Designing a nanobody against calpastatin

The target is calpastatin, with the sequence: MSDRHDLQRFVSAQETVWQQVIAELRSGHKRTHWMWFVFPQLQGLGHSAMARRYAISGLDEATAYLEHELLGSRLKTCCEIVNSLEGASVAQVFGHPDDLKFHSSMTLFAHVAGEQSPYQAALIKYFNGQEDAQTLRLLKQ

The starting nanobody, numbered sequentially along its chain like the target, is: EVQLVESGGGLVQAGGSLRLSCVASGIDISDLEMAWYRQPPGNERDWVATIDGDNTYYADSVKGRFTVSRDNAKNTLYLQMNSLEPEDTATYYCWDRDNDIWGQGTLVTVSS

Modelled complex:
């Protein structure tokens, strides 16, 4: 199957750090630098070279990401770990501004996966059910 | 070789000001998400400020007193620190978040 969106960029980036990502999320404290390619956000939100490299171009790519055997399962796993944490805010887990990137990422994937998804559960638990306004604005374009 | 070199630290009285500089070599900082962190004596490294494009973000403890900026022509990141307090005493590090490269740090000591 052709990789029309170059999802391989995410697979490659995650390959070397995946175990570290899981360990940090389970500890409730992100310590190293993987946000761009583990919790991707919609194009137009970040401006750095890394943010542009790992930006999701739109709903078609987000759908493809969730349907990808490896990437979809990994995003679900990471989100479920974050949802399982007790006594911590997203600012405590991710630090600033990665807490904002988590919000934008969960908004994007909840939009694709729907109300029964772990991404919607993250919005409910950590953001009082509120979607990221910047992500919604960019999706209307 | 990519290097980040901080300078501008020193001893300052409470209420004073300092401007820290972080000069980058081997890389163009204009497209990078960059940050300042500080490590108080005997403590963990704490986030201070981040710059990404024109967007700036600050820790609550420094908001309104510190300003992060950059000069792309000089390939330099700055941290303007005003109204300094003894609790601001720390080694300050600049960080290229995109490439995970840290500077060596510059010590700021704020005396009462």
């Amino acid at each position: 199957m052709s990789d029309r969106h170059d999802l391989q960029r995410f697979v490659s980036a995650q390959e070397t750090v995946w175990q570290q990502v899981i360990a940090e999320l389970r500890s409730g404290h992100k310590r190293t630098h993987w946000m761009w390619f583990v919790f991707p956000q919609l194009q137009g939100l970040g401006h750095s070279a890394m943010a542009r490299r790992y930006a999701i171009s739109g709903l078609d790519e987000a759908t493809a990401y969730l349907e990808h055997e490896l990437l979809g399962s990994r995003l679900k796993t990471c989100c479920e770990i974050v949802n399982s944490l007790e006594g911590a805010s997203v600012a405590q887990v991710f630090g600033h501004p990665d807490d904002l990137k988590f919000h934008s990422s969960m908004t994007l994937f909840a939009h694709v996966a729907g109300e029964q998804s772990p991404y919607q559960a993250a919005l409910i638990k950590y953001f009082n059910g509120q979607e990221d306004a910047q992500t919604l604005r960019l999706l209307k374009q | 070789e990519v290097q980040l070199v901080e300078s501008g630290g020193g001893l300052v009285q409470a209420g004073g000001s300092l401007r820290l500089s972080c000069v980058a070599s081997g890389i163009d900082i204009s497209d990078l998400e960059m940050a300042w962190y500080r490590q108080p004596p005997g403590n963990e490294r704490d986030w201070v400020a981040t710059i990404d494009g024109d967007n700036t973000y600050y820790a609550d403890s420094v908001k309104g007193r510190f300003t992060v900026s950059r000069d792309n022509a000089k390939n330099t990141l700055y941290l303007q620190m005003n109204s300094l307090e003894p609790e601001d005493t720390a080694t300050y590090y600049c960080w290229d978040r995109d490439n995970d490269i840290w500077g060596q740090g510059t010590l700021v000591t704020v005396s009462s």

All structures and shifts in binding described here come from computation, not from experiment.

Binder L32, in CDR1, only grazes target S48. What happens when L32Y puts a larger, aromatic side chain there?

Result: Predicted affinity decreases, and the starting design remains the baseline. The variant has no reliable binding pose, so we can only infer that tyrosine is too bulky for this spot.

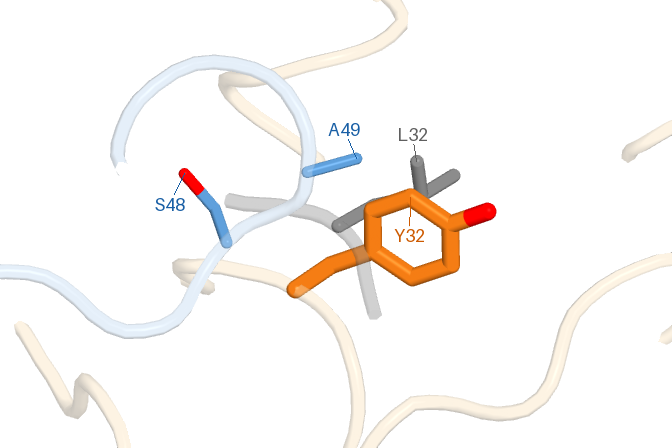
L32Y is shown near target S48 and A49, with the old side chain in gray, the new one in orange and target residues in blue. The close-ups each come from a single predicted structure, whose polar contacts are dashed; some don't hold up in repeat predictions, and the text doesn't count them.

In CDR3, binder W95 rests against target H33. What does trading its large ring system for a small hydroxyl group, W95S, do?

Result: Predicted affinity increases, and W95S enters the baseline. The serine makes no lasting contact with the target, and binder E33 now lies near the like-charged target D98. Neither change explains the gain.

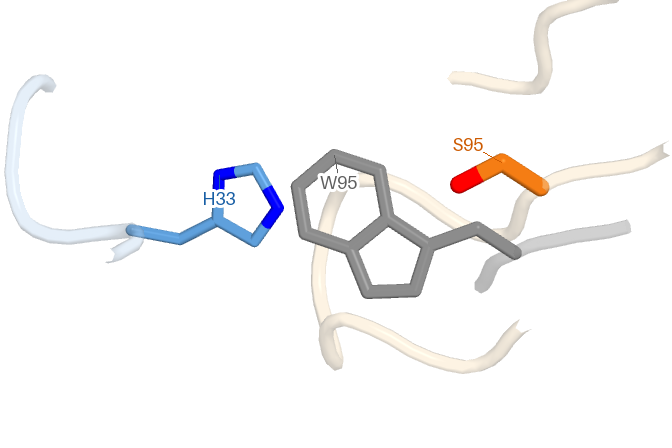
W95S is shown with target H33.

Binder D52, in CDR2, lies against target H47 and hydrogen-bonds to the backbone of H47 and S48. Binder D100, in CDR3, touches and hydrogen-bonds to target H33. How does D52F/D100P fare?

Result: There is a large decrease in predicted affinity, with no dependable pose, and the baseline stands. Neither new side chain can accept hydrogen bonds as aspartate does, a plausible cause, though the two effects cannot be separated.

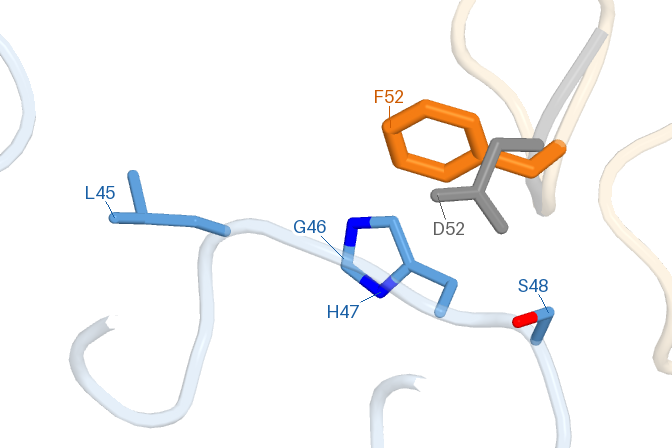
D52F is overlaid on the earlier pose beside target L45, G46, H47 and S48.

Binder E33, in CDR1, forms a salt bridge with target K101 and sits near target D98. The binder's own D98, in CDR3, leans on target M50 and hydrogen-bonds to S48 and the M50 backbone. What would you expect from E33F/D98E?

Result: Predicted affinity decreases sharply, and the pair is dropped. No convincing complex emerges. Phenylalanine cannot keep the salt bridge, and the longer glutamate may overshoot aspartate's partners; either could be responsible.

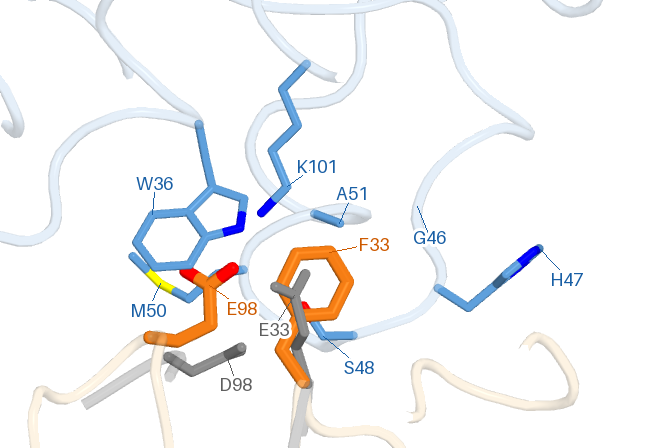
E33F/D98E is overlaid on the earlier pose with target W36, G46, H47, S48, M50, A51 and K101.

Suppose binder D98, with its hydrogen bonds to target S48 and M50, is shortened while L32, at the edge of target S48, is enlarged. Where does L32Y/D98S lead?

Result: It brings a steep decrease in predicted affinity and no trustworthy pose, so the baseline holds. L32Y was already unfavorable alone, and serine may add to the loss by falling short of the groups aspartate reached.

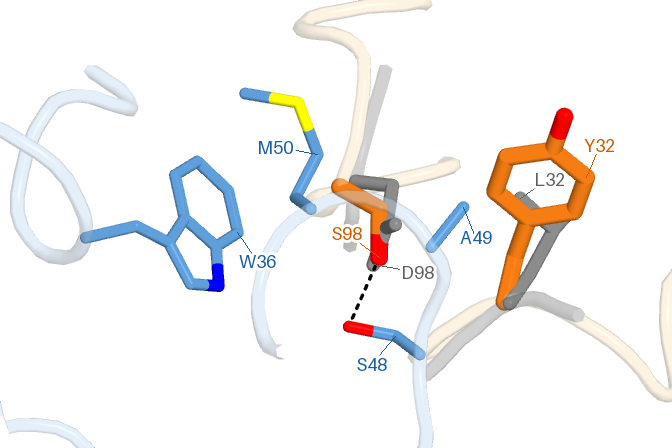
L32Y/D98S appears with target W36, S48, A49 and M50.

Binder L32 still brushes target S48. Binder Y57, in CDR2, lay against target P97 and L100 at the start but has no persistent contact in the baseline. What if both shrink, through L32V/Y57S?

Result: This step increases predicted affinity, and both substitutions are carried forward. V32 brushes target S48 as leucine did, S57 has no regular partner, and binder E33 is no longer close to target D98. Relief of that repulsion may help, but neither substitution can be credited alone.

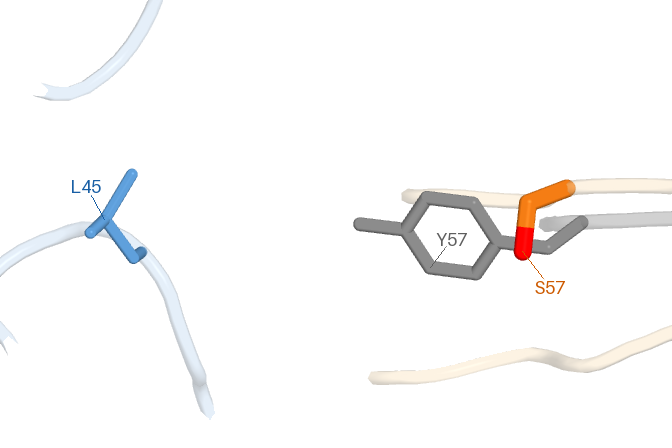
Y57S is shown with target L45.

Binder D52 now nestles against target G46 and H47, still hydrogen-bonding to the backbone of H47 and S48, while binder D100 keeps its bond to target H33. What comes of making both neutral but polar, with D52S/D100Q?

Result: Predicted affinity decreases greatly, and the baseline is kept. The variant cannot be placed on the target with confidence. Polarity alone seems insufficient, and at least one position may need the charge or shape of aspartate.

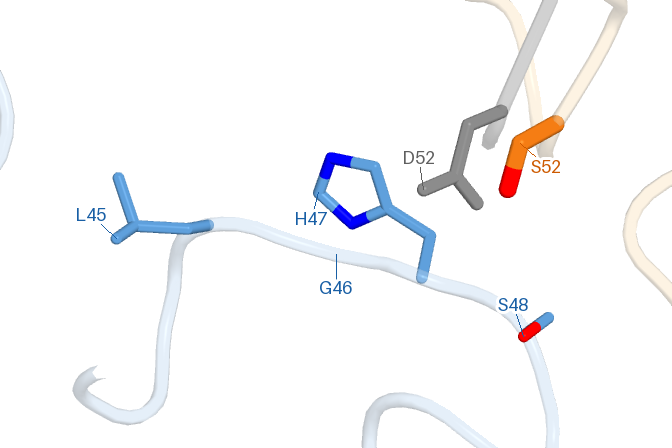
D52S appears beside target L45, G46, H47 and S48.

In CDR1, binder D31 makes a salt bridge with target R52 and a backbone-to-backbone hydrogen bond with A49. In CDR2, binder N55 hydrogen-bonds to target H47. Which way does D31F/N55R move things?

Result: Predicted affinity decreases, so neither substitution stays. F31 keeps the backbone bond but loses the salt bridge. R55 exchanges target H47 for hydrogen bonds to Q134 and the L45 backbone, and comes near the positive target R137. The repulsion and lost contacts probably outweigh the new bonds.

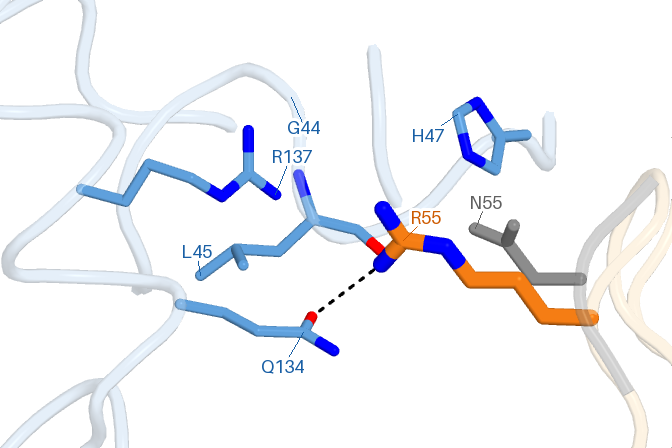
N55R is shown among target G44, L45, H47, Q134 and R137.

Binder R97, in CDR3, rests on target P97 and forms a salt bridge with target D98, with the positive target K101 close by. What is the effect of R97Y?

Result: Predicted affinity is essentially unchanged, and the baseline retains arginine. Y97 fits against target H33, W36, P97, D98 and K101, hydrogen-bonding to target D98 and, through its own backbone, to H33. Binder D98 also gains contact with target W36. The wider packing and removal of a repulsion may only just repay the lost salt bridge.

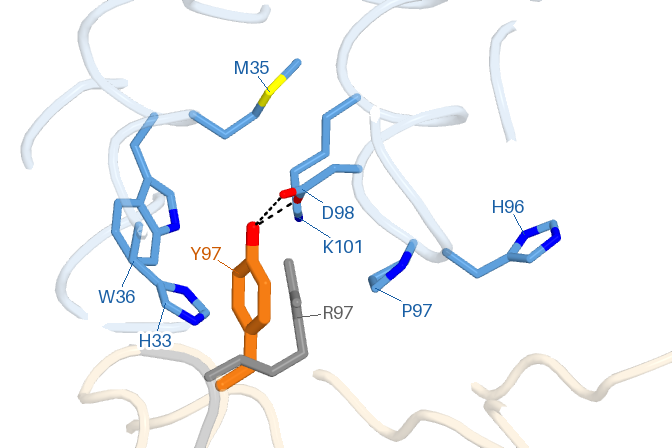
R97Y is shown with target H33, M35, W36, H96, P97, D98 and K101.

Binder D31 pairs with target R52 and bonds to the A49 backbone, and binder D100 touches and hydrogen-bonds to target H33. How does the design respond to rings at both positions, D31Y/D100H?

Result: A large decrease in predicted affinity leaves the baseline as it was. With no reliable pose to inspect, the cause is uncertain, but losing the salt bridge and disturbing the contact with target H33 are both candidates.

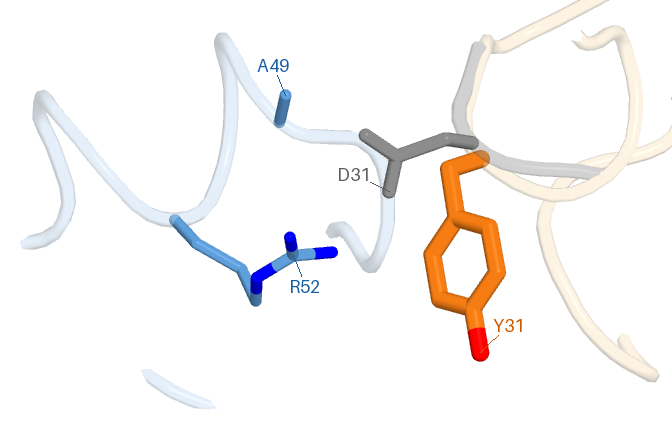
D31Y is overlaid on the earlier pose near target A49 and R52.

Binder S95 has no stable partner on the target, while R97 sits among target P97, D98 and K101. What happens when S95W/R97Y restores the original tryptophan alongside the tyrosine?

Result: Predicted affinity increases, and this becomes the baseline. W95 again lies against target H33, Y97 makes the same broad contacts as before, and binder D98 meets target W36. The gain comes although binder D31 loses its salt bridge to target R52 and binder D98 its bond to the target M50 backbone. Since R97Y alone made little difference, and removing tryptophan helped when arginine was present, the two rings probably work together around target H33.

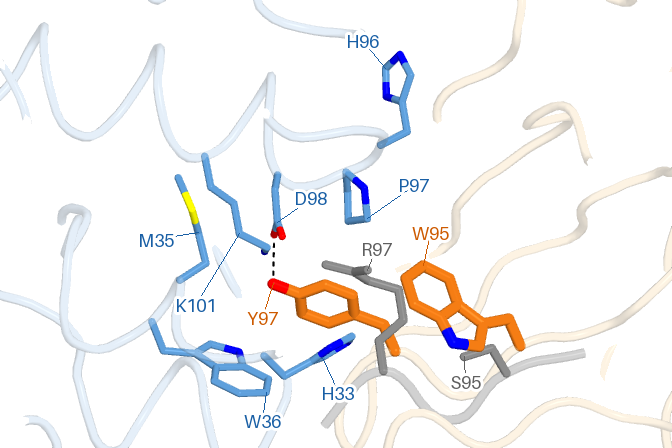
S95W/R97Y appears with target H33, M35, W36, H96, P97, D98 and K101.

Binder V32 lightly touches target S48, and binder G53, in CDR2, just reaches target H47. What follows from trimming one and enlarging the other, in V32A/G53T?

Result: The pair decreases predicted affinity and is set aside. T53 presses against target H47, but A32 loses its contact. Binder D31 gives up its bond to target A49, and binder D52 loses both its contact with target G46 and its bond to the H47 backbone. Either substitution may shift the loops enough to cost their neighbors these interactions.

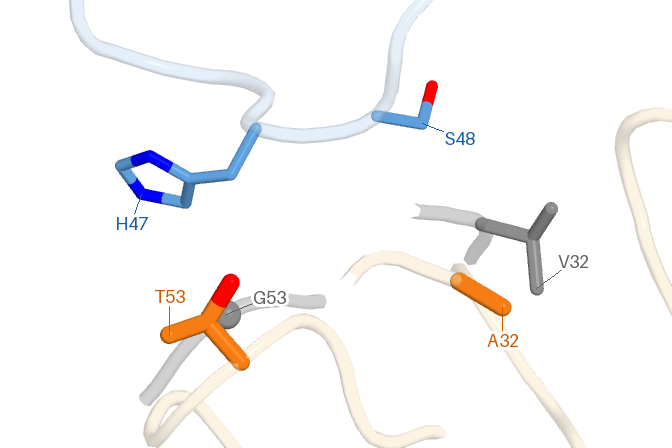
V32A/G53T is shown beside target H47 and S48.

Binder W95 sits against target H33. How does a different aromatic side chain, W95Y, compare?

Result: Predicted affinity decreases, and tryptophan stays. Y95 scarcely reaches target H33, suggesting that with Y97 present the larger ring system fills this space better.

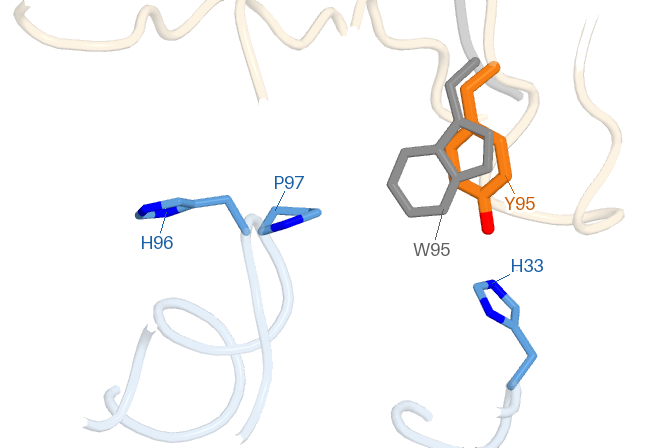
W95Y is shown with target H33, H96 and P97.

Binder D31 now holds target A49 through its backbone alone, while binder D98 lies against target W36 and M50 and hydrogen-bonds to S48. What do the more hydrophobic side chains of D31M/D98Y bring?

Result: Predicted affinity decreases markedly, no credible pose is found, and the baseline is retained. Tyrosine may be too large for the space that binder D98 occupies, although this step does not isolate it.

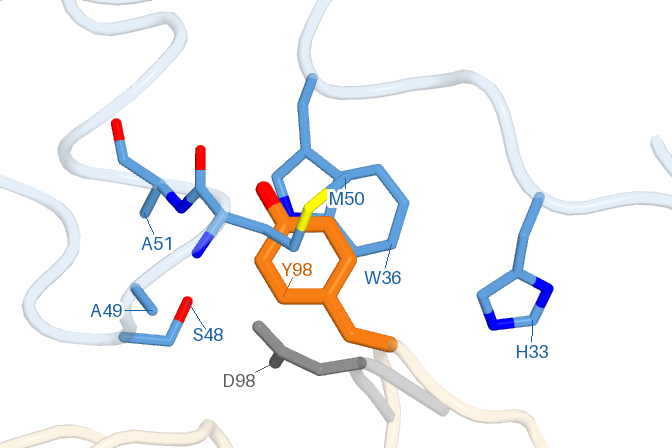
D98Y is overlaid on the earlier pose with target H33, W36, S48, A49, M50 and A51.

Take binder D31 by itself, with its backbone hydrogen bond to target A49. What does D31S do?

Result: Predicted affinity stays about level, and the baseline keeps aspartate. S31 makes the same backbone bond, which probably explains why this small replacement is tolerated.

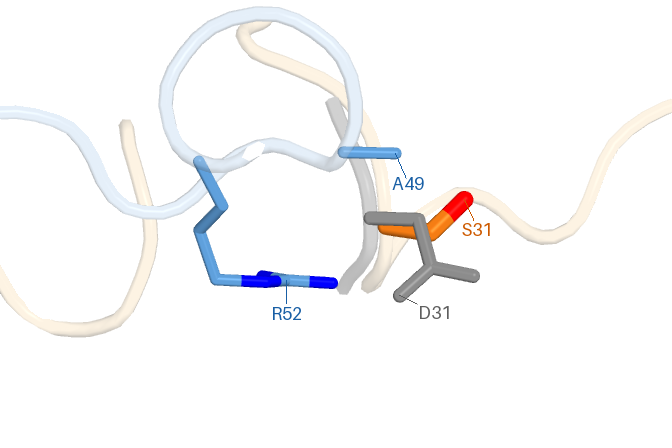
D31S is shown near target A49 and R52.

The best design overall carries L32V/Y57S/R97Y, with W95 removed and later restored. Its predicted affinity is far higher than that of the starting nanobody, and its interface is modelled with moderate confidence.

Its sequence is: EVQLVESGGGLVQAGGSLRLSCVASGIDISDVEMAWYRQPPGNERDWVATIDGDNTSYADSVKGRFTVSRDNAKNTLYLQMNSLEPEDTATYYCWDYDNDIWGQGTLVTVSS

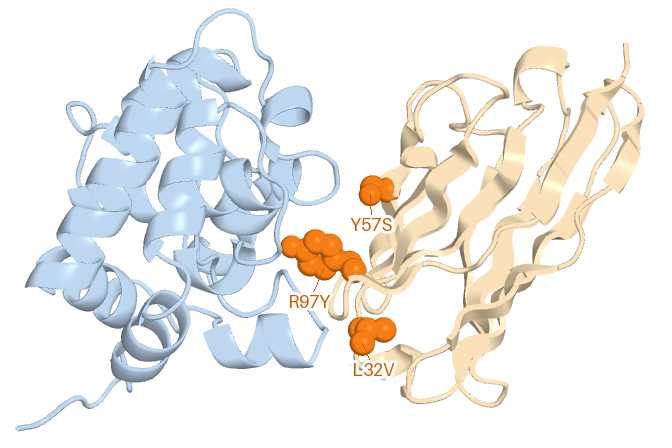
The whole final complex is shown with the target in pale blue, the binder in pale orange and the side chains that differ from the start as orange spheres.

So what does this target want from a binder? The predictions favor an aromatic pair in CDR3, with W95 against target H33 and Y97 spread across target H33, W36, P97, D98 and K101. Nearby, binder E33 supplies a negative charge for target K101, and framework residues Y37 and W47 meet target H96.

They also favor keeping short acidic side chains at three binder positions: D52 for the backbone of target H47 and S48, D98 for target S48, W36 and M50, and D100 for target H33. Every step that replaced one of these greatly decreased predicted affinity, though always with a second substitution, so their individual importance is inferred. Binder N55 adds a hydrogen bond to target H47. Binder position 31 works through its backbone and accepts aspartate or serine, while the smaller valine and serine are favored together at 32 and 57.

On the binder, the predictions argue against tyrosine at 32 or 95, and against the combinations that put bulky side chains at 31, 33, 52 or 98, threonine at 53, or arginine at 55 near target R137. They favor added packing where it leaves most of the existing hydrogen bonds in place.